# Substitutions in a minibinder against a DUF2442 domain-containing protein

The target was a DUF2442 domain-containing protein from Mycobacteriales.

Target sequence: MAVPWPITAVECRGGTVVRIWHADGTVADHDFRYLLGRDGVFAALTAEMTPRAQLVDGTVGWILPDGTVIDLAPDALHAHAVIGQCPGGMCRGWTAEHTVLVRRAE

Starting minibinder sequence: SEEERIIEELMEEFKRIAEKFGIEVDYREGAMKIVNKELSRELIRLMKKYFWRLYRAAYISPKPDPEEVRRIVEEFKRELKKLLQ

Modelled complex:
Amino acid sequence: MAVPWPITAVECRGGTVVRIWHADGTVADHDFRYLLGRDGVFAALTAEMTPRAQLVDGTVGWILPDGTVIDLAPDALHAHAVIGQCPGGMCRGWTAEHTVLVRRAE
Amino acid sequence: SEEERIIEELMEEFKRIAEKFGIEVDYREGAMKIVNKELSRELIRLMKKYFWRLYRAAYISPKPDPEEVRRIVEEFKRELKKLLQ
Repeated sequence: MAVPWPITAVECRGGTVVRIWHADGTVADHDFRYLLGRDGVFAALTAEMTPRAQLVDGTVGWILPDGTVIDLAPDALHAHAVIGQCPGGMCRGWTAEHTVLVRRAE
Repeated sequence: SEEERIIEELMEEFKRIAEKFGIEVDYREGAMKIVNKELSRELIRLMKKYFWRLYRAAYISPKPDPEEVRRIVEEFKRELKKLLQ
């Protein structure tokens, strides 16, 4: 498929809110508080780490103090922003209030 | 359905392979957890490339095709073997 929308820029907006730009021109604010307090992949993600989100190889990620990287698929975040749904209906804790579309793709 | 079962098995196969390298996958959130110290950059990029392709084919697609998912997993395994030789 020739229409990937990798993430091209990441900016902390304050607190747990991160603005994300996709290659297709989509811009959205994501409140990642829904990832906090979880086990598994997100167990080490804290509220203090959330605003340290950064661009990692075409997506948003966090580099933890021990060098561990947690990142998210761009398509999941794009679906939250554009479709207002979690892919496959499987997201835990995410609701539409957590993601605000700022600019739609051209 | 049988198609859904086939896709679930293929996705689980990718997850099991990734876990052998210390990469955890959460399909619910589209997330990977990667322990940097143990893996080359090339391996990490290959894992991400195929995770995102699988995620797109299985969860973003409105009508997932088990043959497409199978081809992606088989391609991943071939590329992984090439990298590890």

Nothing was measured in the laboratory; all structures and outcomes are computed predictions.

## E4K/E29F

The binder's E4 had no steady target contact, while E29, in a loop, formed a salt bridge with the target's R38, hydrogen-bonded to the R92 backbone and touched F42 and C91. The modelled interface improved, and both substitutions were kept. F29 lay against the target's Y34, L35, R38, F42 and R92, whereas K4 stayed clear. This partly hydrophobic patch probably suited a ring better than a carboxylate, although E29F was not tested alone.

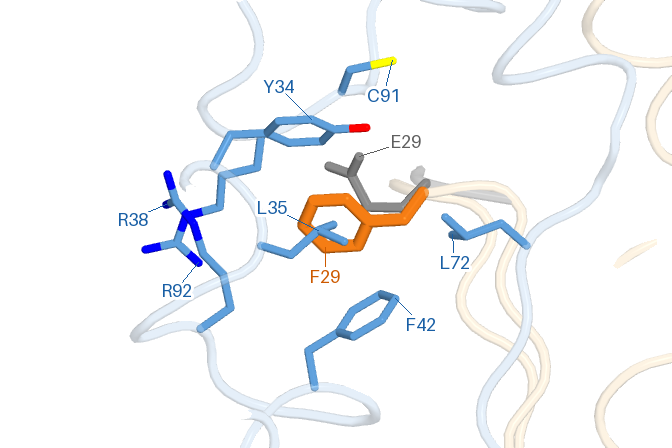
E29F beside the target's Y34, L35, R38 and F42, with the old side chain gray, the new one orange and target residues blue. Here and below, any dashes link polar atoms that lie close in one sampled model; the text follows the consensus of the predictions, so the two can differ.

## K33M/K48R/R53K/R56Q

The binder's K33, on strand 2, rested on the target's V41, T68 and I70. From helix 2, K48 paired with the target's D57 and D71, R53 grazed M1, and R56 touched P4 and W5. The modelled interface deteriorated sharply. M33 and R48 preserved their partners and K53 met M1, but Q56 only brushed D75. Lost packing at 56, or the removal of positive charges near an acidic surface, may have contributed.

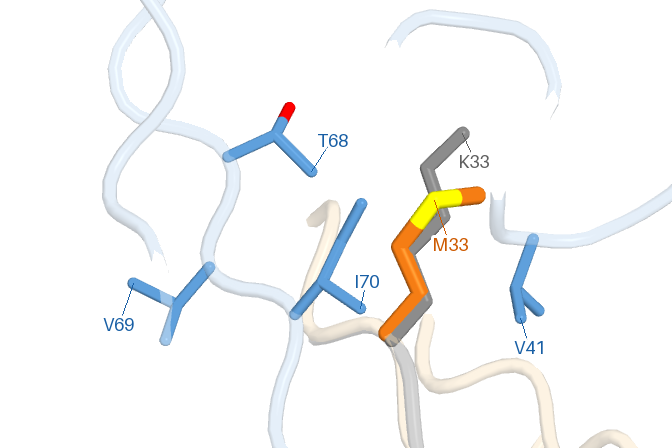
K33M beside the target's V41, T68 and I70.

## K37Q/R41L/W52R/Y59L

The binder's loop residue K37 touched the target's D66 and G67, and R41 had no steady partner. On helix 2, W52 covered the target's V3, T59, A73 and P74, and Y59 met P87, G88 and M90. This variant's modelled interface deteriorated. Q37 kept its neighbours, but L59 lost P87, and R52 exchanged A73 for a hydrogen bond to the D57 backbone. Removing aromatic rings from largely nonpolar sites was a plausible cost.

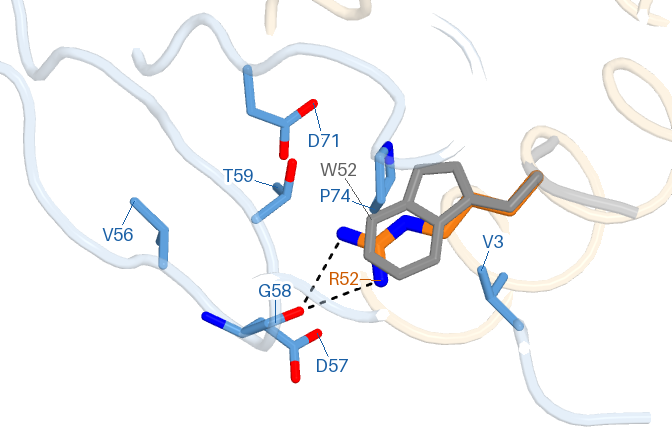
W52R beside the target's V3, D57, T59 and P74.

## K33R/R56A

The binder's K33 lay on the target's V41, T68 and I70, and R56 on P4 and W5. A large deterioration of the modelled interface followed. R33 gained a salt bridge to the target's D66 and a hydrogen bond to T68, while A56 scarcely reached the target. Truncating R56 may have outweighed those gains, or arginine may itself have fitted poorly at 33.

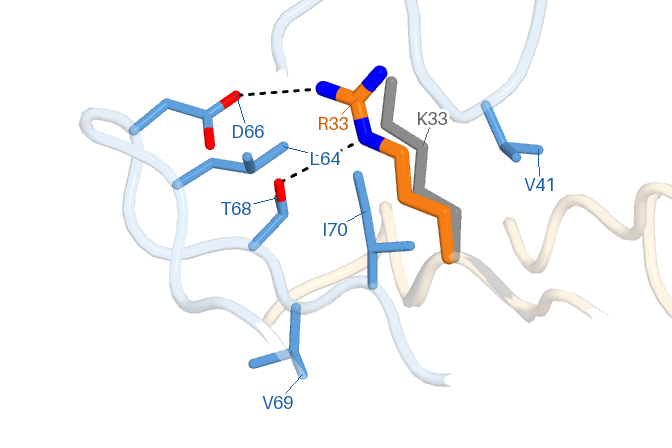
K33R beside the target's V41, D66, T68 and I70.

## I6E/E9R/R28G

The binder's I6 and E9, on helix 1, had no steady target contact. Its loop residue R28 paired with the target's D39 but also sat near the positively charged R92. The modelled interface improved, making this the best design so far. G28 merely grazed the target's M90 and C91, while the binder's Y55 gained contact with the target's D75. Glycine may have relieved repulsion or eased the turn before F29, though the helix substitutions could also have contributed.

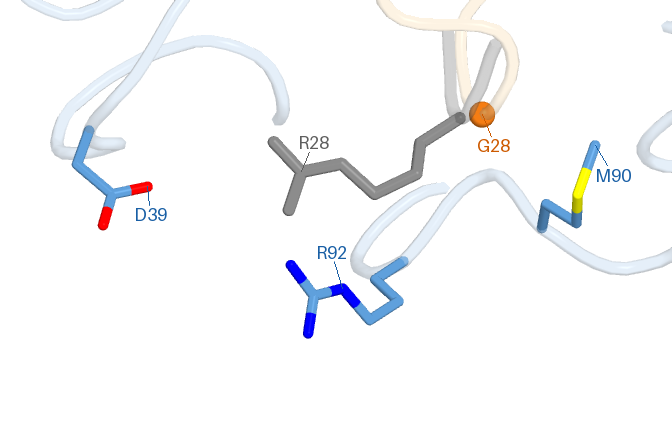
R28G beside the target's D39, M90 and R92.

## V25M/Y27L

The binder's V25, on strand 1, and Y27, in the following loop, lightly touched the target's V41 and M90, respectively. The modelled interface deteriorated. M25 stayed marginal, L27 had no steady partner, and contacts elsewhere shifted. These residues may have supported the binder's own fold more than the interface.

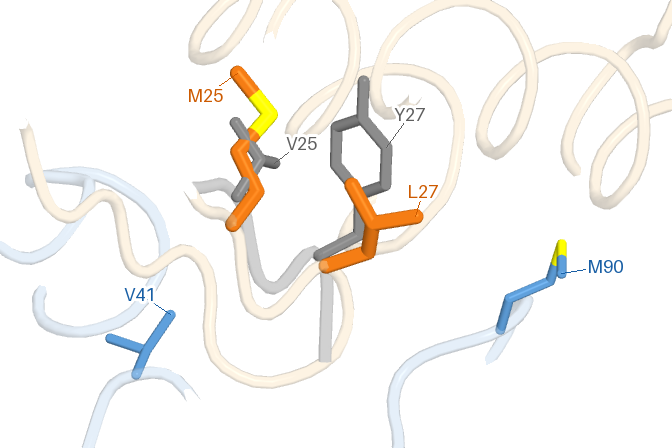
V25M/Y27L near the target's V41 and M90.

## F29L/K33G/I34L/K37R

The binder's F29 occupied the target's Y34/F42 patch, K33 lay on V41 and I70, I34 paired with the V69 backbone, and K37 touched D66 and G67. Here the modelled interface deteriorated greatly. L29 lost the target's Y34 and C91, G33 gave up most of its packing, and R37 disengaged. L34 retained only the backbone bond. The accumulated loss of side-chain contact was the likely cause.

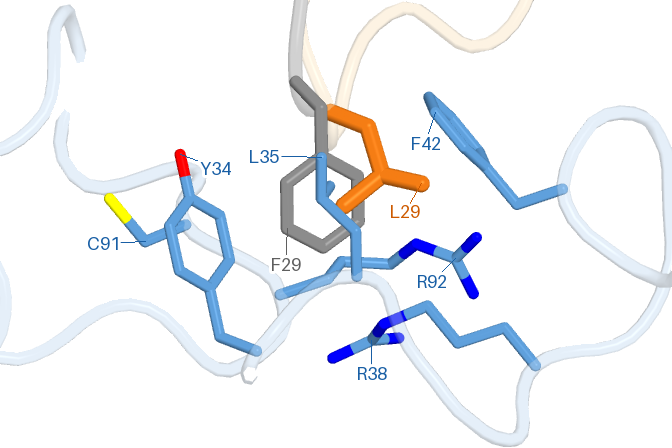
F29L beside the target's Y34, L35, R38 and F42.

## G28A/F29V/K37S

The binder's G28 grazed the target's M90 and C91, F29 spanned the patch from Y34 to R92, and K37 met D66 and G67. The modelled interface deteriorated relative to the best design so far. V29 reached only the target's L35 and F42, A28 brushed R38, and S37 lost contact. Valine was probably too short to cover the patch.

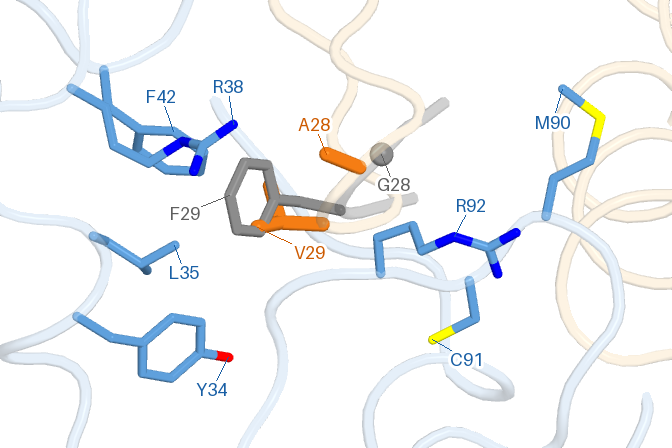
G28A/F29V near the target's L35, R38, F42 and M90.

## F29M/R56K/I60V

Besides F29 in its patch, this variant altered the binder's R56, on the target's P4, and I60, on D75 and P87. The modelled interface deteriorated markedly. V60 kept its partners, and K56 gained several, including a salt bridge to the target's D75, but M29 lost L35 and R38. A flexible chain may have been a poor replacement for the flat ring.

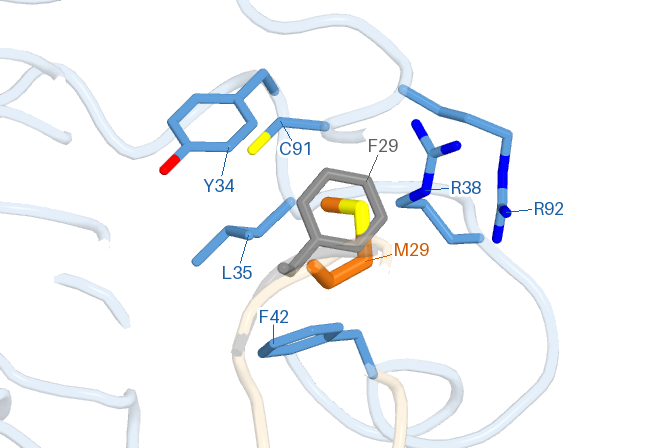
F29M beside the target's Y34, L35, R38 and F42.

## E24V/K33R/V35L

The binder's E24 and V35 barely reached the target's V41 and T68, respectively, while K33 rested on V41 and I70. The result was a large deterioration of the modelled interface. V24 packed against the target's V41, L35 remained peripheral, and R33 again bonded to D66 and T68. The contacts did not explain the loss, although its recurrence with K33R cast suspicion on that substitution.

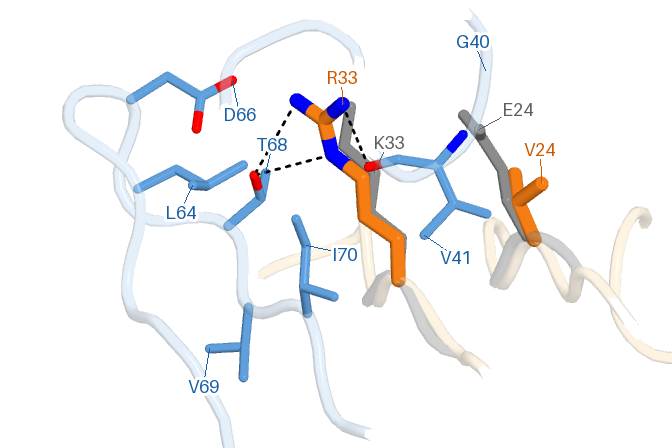
E24V/K33R beside the target's V41, D66, T68 and I70.

## I34V/K37F/I60F

The binder's I34 touched the target's V69, K37 met D66 and G67, and I60 lay on D75 and P87. With these substitutions the modelled interface deteriorated. F60 additionally reached the target's A79, but V34 kept only its backbone bond and F37 made just glancing contact. The larger ring at 60 apparently did not offset these losses.

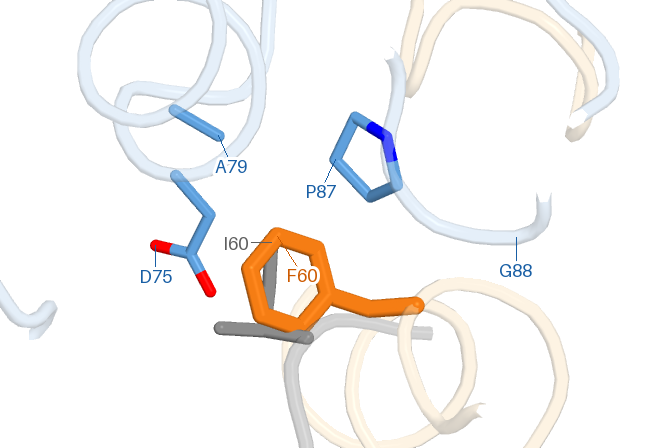
I60F beside the target's D75, A79 and P87.

## V25M/Y27F/I34L

The binder's V25 and Y27 skimmed the target's V41 and M90, and I34 both packed against and hydrogen-bonded to V69. The modelled interface deteriorated. M25 remained marginal, F27 disengaged, and L34 kept the bond without the packing. Isoleucine, whose branching favors strands, may have fitted better, though V25M had also appeared in an earlier deterioration.

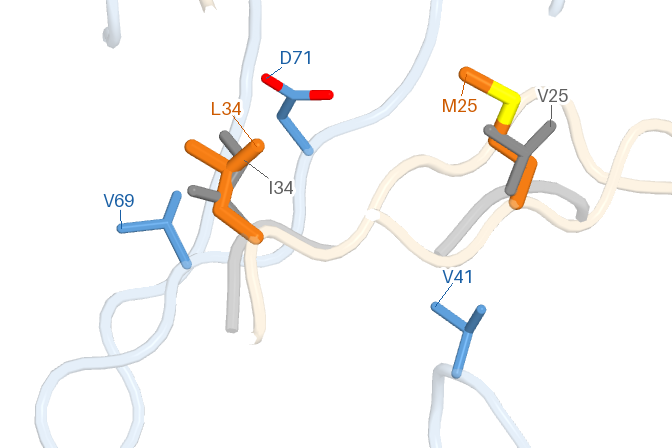
V25M/I34L near the target's V41, V69 and D71.

## F29Y/M32G/W52R

The binder's F29 filled its patch, M32 paired with the target's D71 backbone, and W52 covered V3, T59, A73 and P74. The modelled interface deteriorated severely. Y29 hydrogen-bonded to the target's R38 but lost C91 and R92, and R52 retained only P74. Losing the indole probably mattered, and G32, despite keeping its backbone bond, may have loosened the strand.

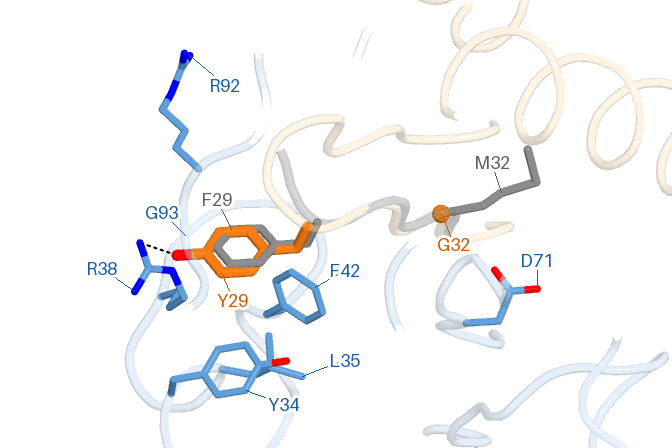
F29Y/M32G near the target's Y34, R38, F42 and D71.

## W52I/Y59F

On helix 2, the binder's W52 spanned the target's V3, T59, A73 and P74, and Y59 touched M90. Deterioration of the modelled interface was large. F59 kept the target's M90 and added P87, whereas I52 lost T59 and A73. This suggested that position 52 needed breadth as well as hydrophobicity, although the missing hydroxyl at 59 could have mattered.

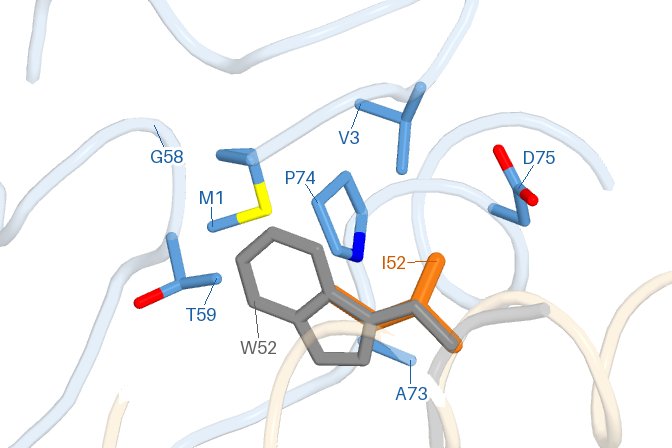
W52I beside the target's V3, T59, A73 and P74.

## D26A/M32Q/Y55F

The binder's D26 touched the target's V41, M32 bonded to the D71 backbone, and Y55 lay across A73, D75, A76 and P87. The modelled interface deteriorated steeply. All these contacts persisted, so they offered no explanation.

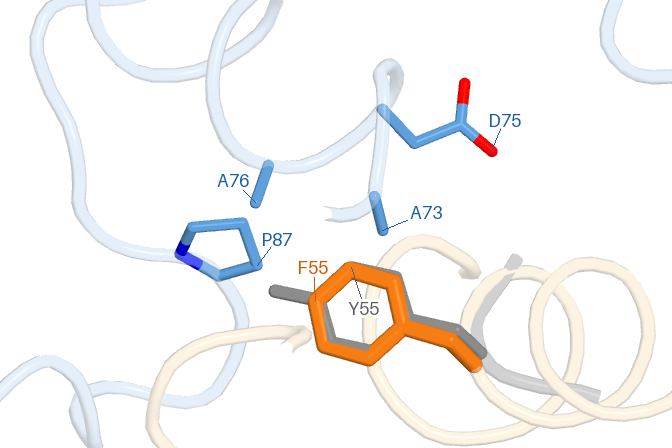
Y55F beside the target's A73, D75, A76 and P87.

## K37P/K48R/W52Y/I60G

The binder's K37 met the target's D66 and G67, K48 paired with D57 and D71, W52 covered the site around P74, and I60 touched D75 and P87. The modelled interface deteriorated substantially. R48 kept its salt bridges, and Y52 retained its packing while hydrogen-bonding to the target's D71. However, P37 disengaged and G60 lost nearly all contact, so lost packing and altered backbone preferences were plausible causes.

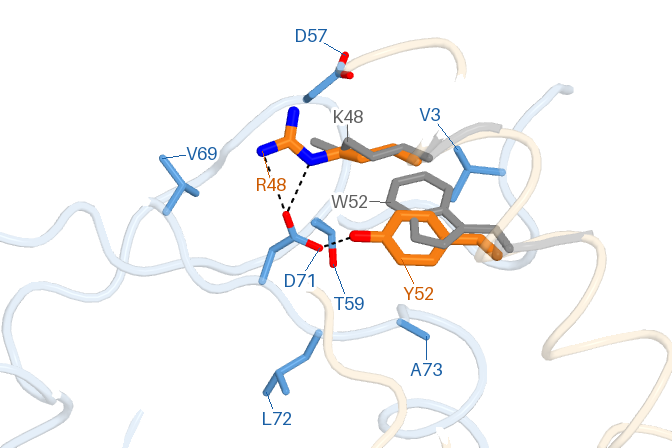
K48R/W52Y beside the target's D57, T59, D71 and A73.

## F21Y/E24Y/E38D/A58L

The binder's E24 grazed the target's V41, while its F21, E38 and A58 had no steady target contact. The modelled interface improved, and the substitutions were retained. Y24 still only grazed V41 and the others stayed clear, so any benefit was probably indirect, perhaps through the binder's own packing.

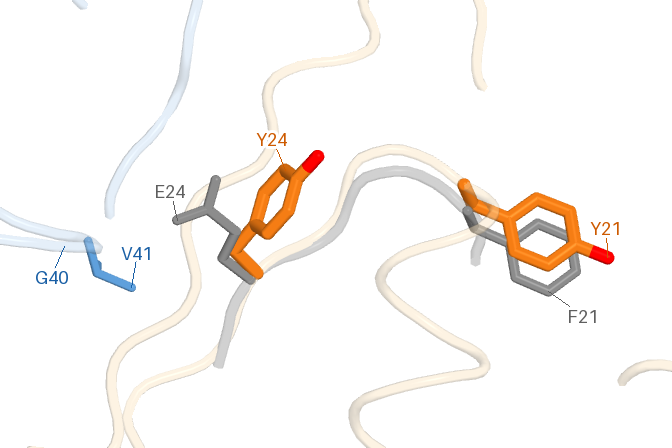
F21Y/E24Y near the target's G40 and V41.

## What the predictions favor

The best design overall combined E4K/E29F, I6E/E9R/R28G and F21Y/E24Y/E38D/A58L, and its modelled interface was confidently predicted and greatly improved over the start.

Final sequence: SEEKREIERLMEEFKRIAEKYGIYVDYGFGAMKIVNKDLSRELIRLMKKYFWRLYRALYISPKPDPEEVRRIVEEFKRELKKLLQ

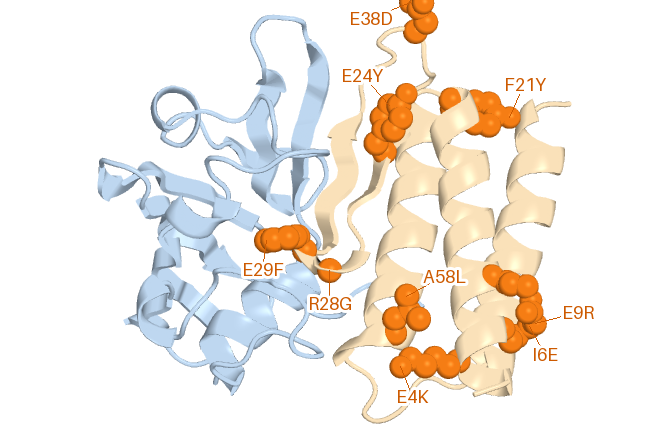
The final complex, with the target pale blue, the binder pale orange and side chains differing from the start as orange spheres.

Because substitutions were always grouped, preferences at single positions remain inferences. The predictions favor a binder strand whose residues 30, 32 and 34 pair with the target's backbone at A73, D71 and V69. They favor keeping methionine at 32, lysine at 33 across the target's V41 and I70, and isoleucine at 34. The flanking loops suit glycine at 28, phenylalanine at 29 against the target's Y34, L35, R38 and F42, and lysine at 37 beside D66.

On helix 2, the predictions favor tryptophan at 52 over the target's V3, T59, A73 and P74, and tyrosines at 55 and 59 with isoleucine at 60 around P87. The binder's R41, K48 and R56 supply positive charge for the target's D57, D71 and D75.

They disfavor nonaromatic residues at 29 or 52, arginine at 33, and shortened side chains at 56. Added salt bridges and hydrogen bonds repeatedly appeared in variants whose modelled interface deteriorated, so they are no reason to give up well-fitted packing.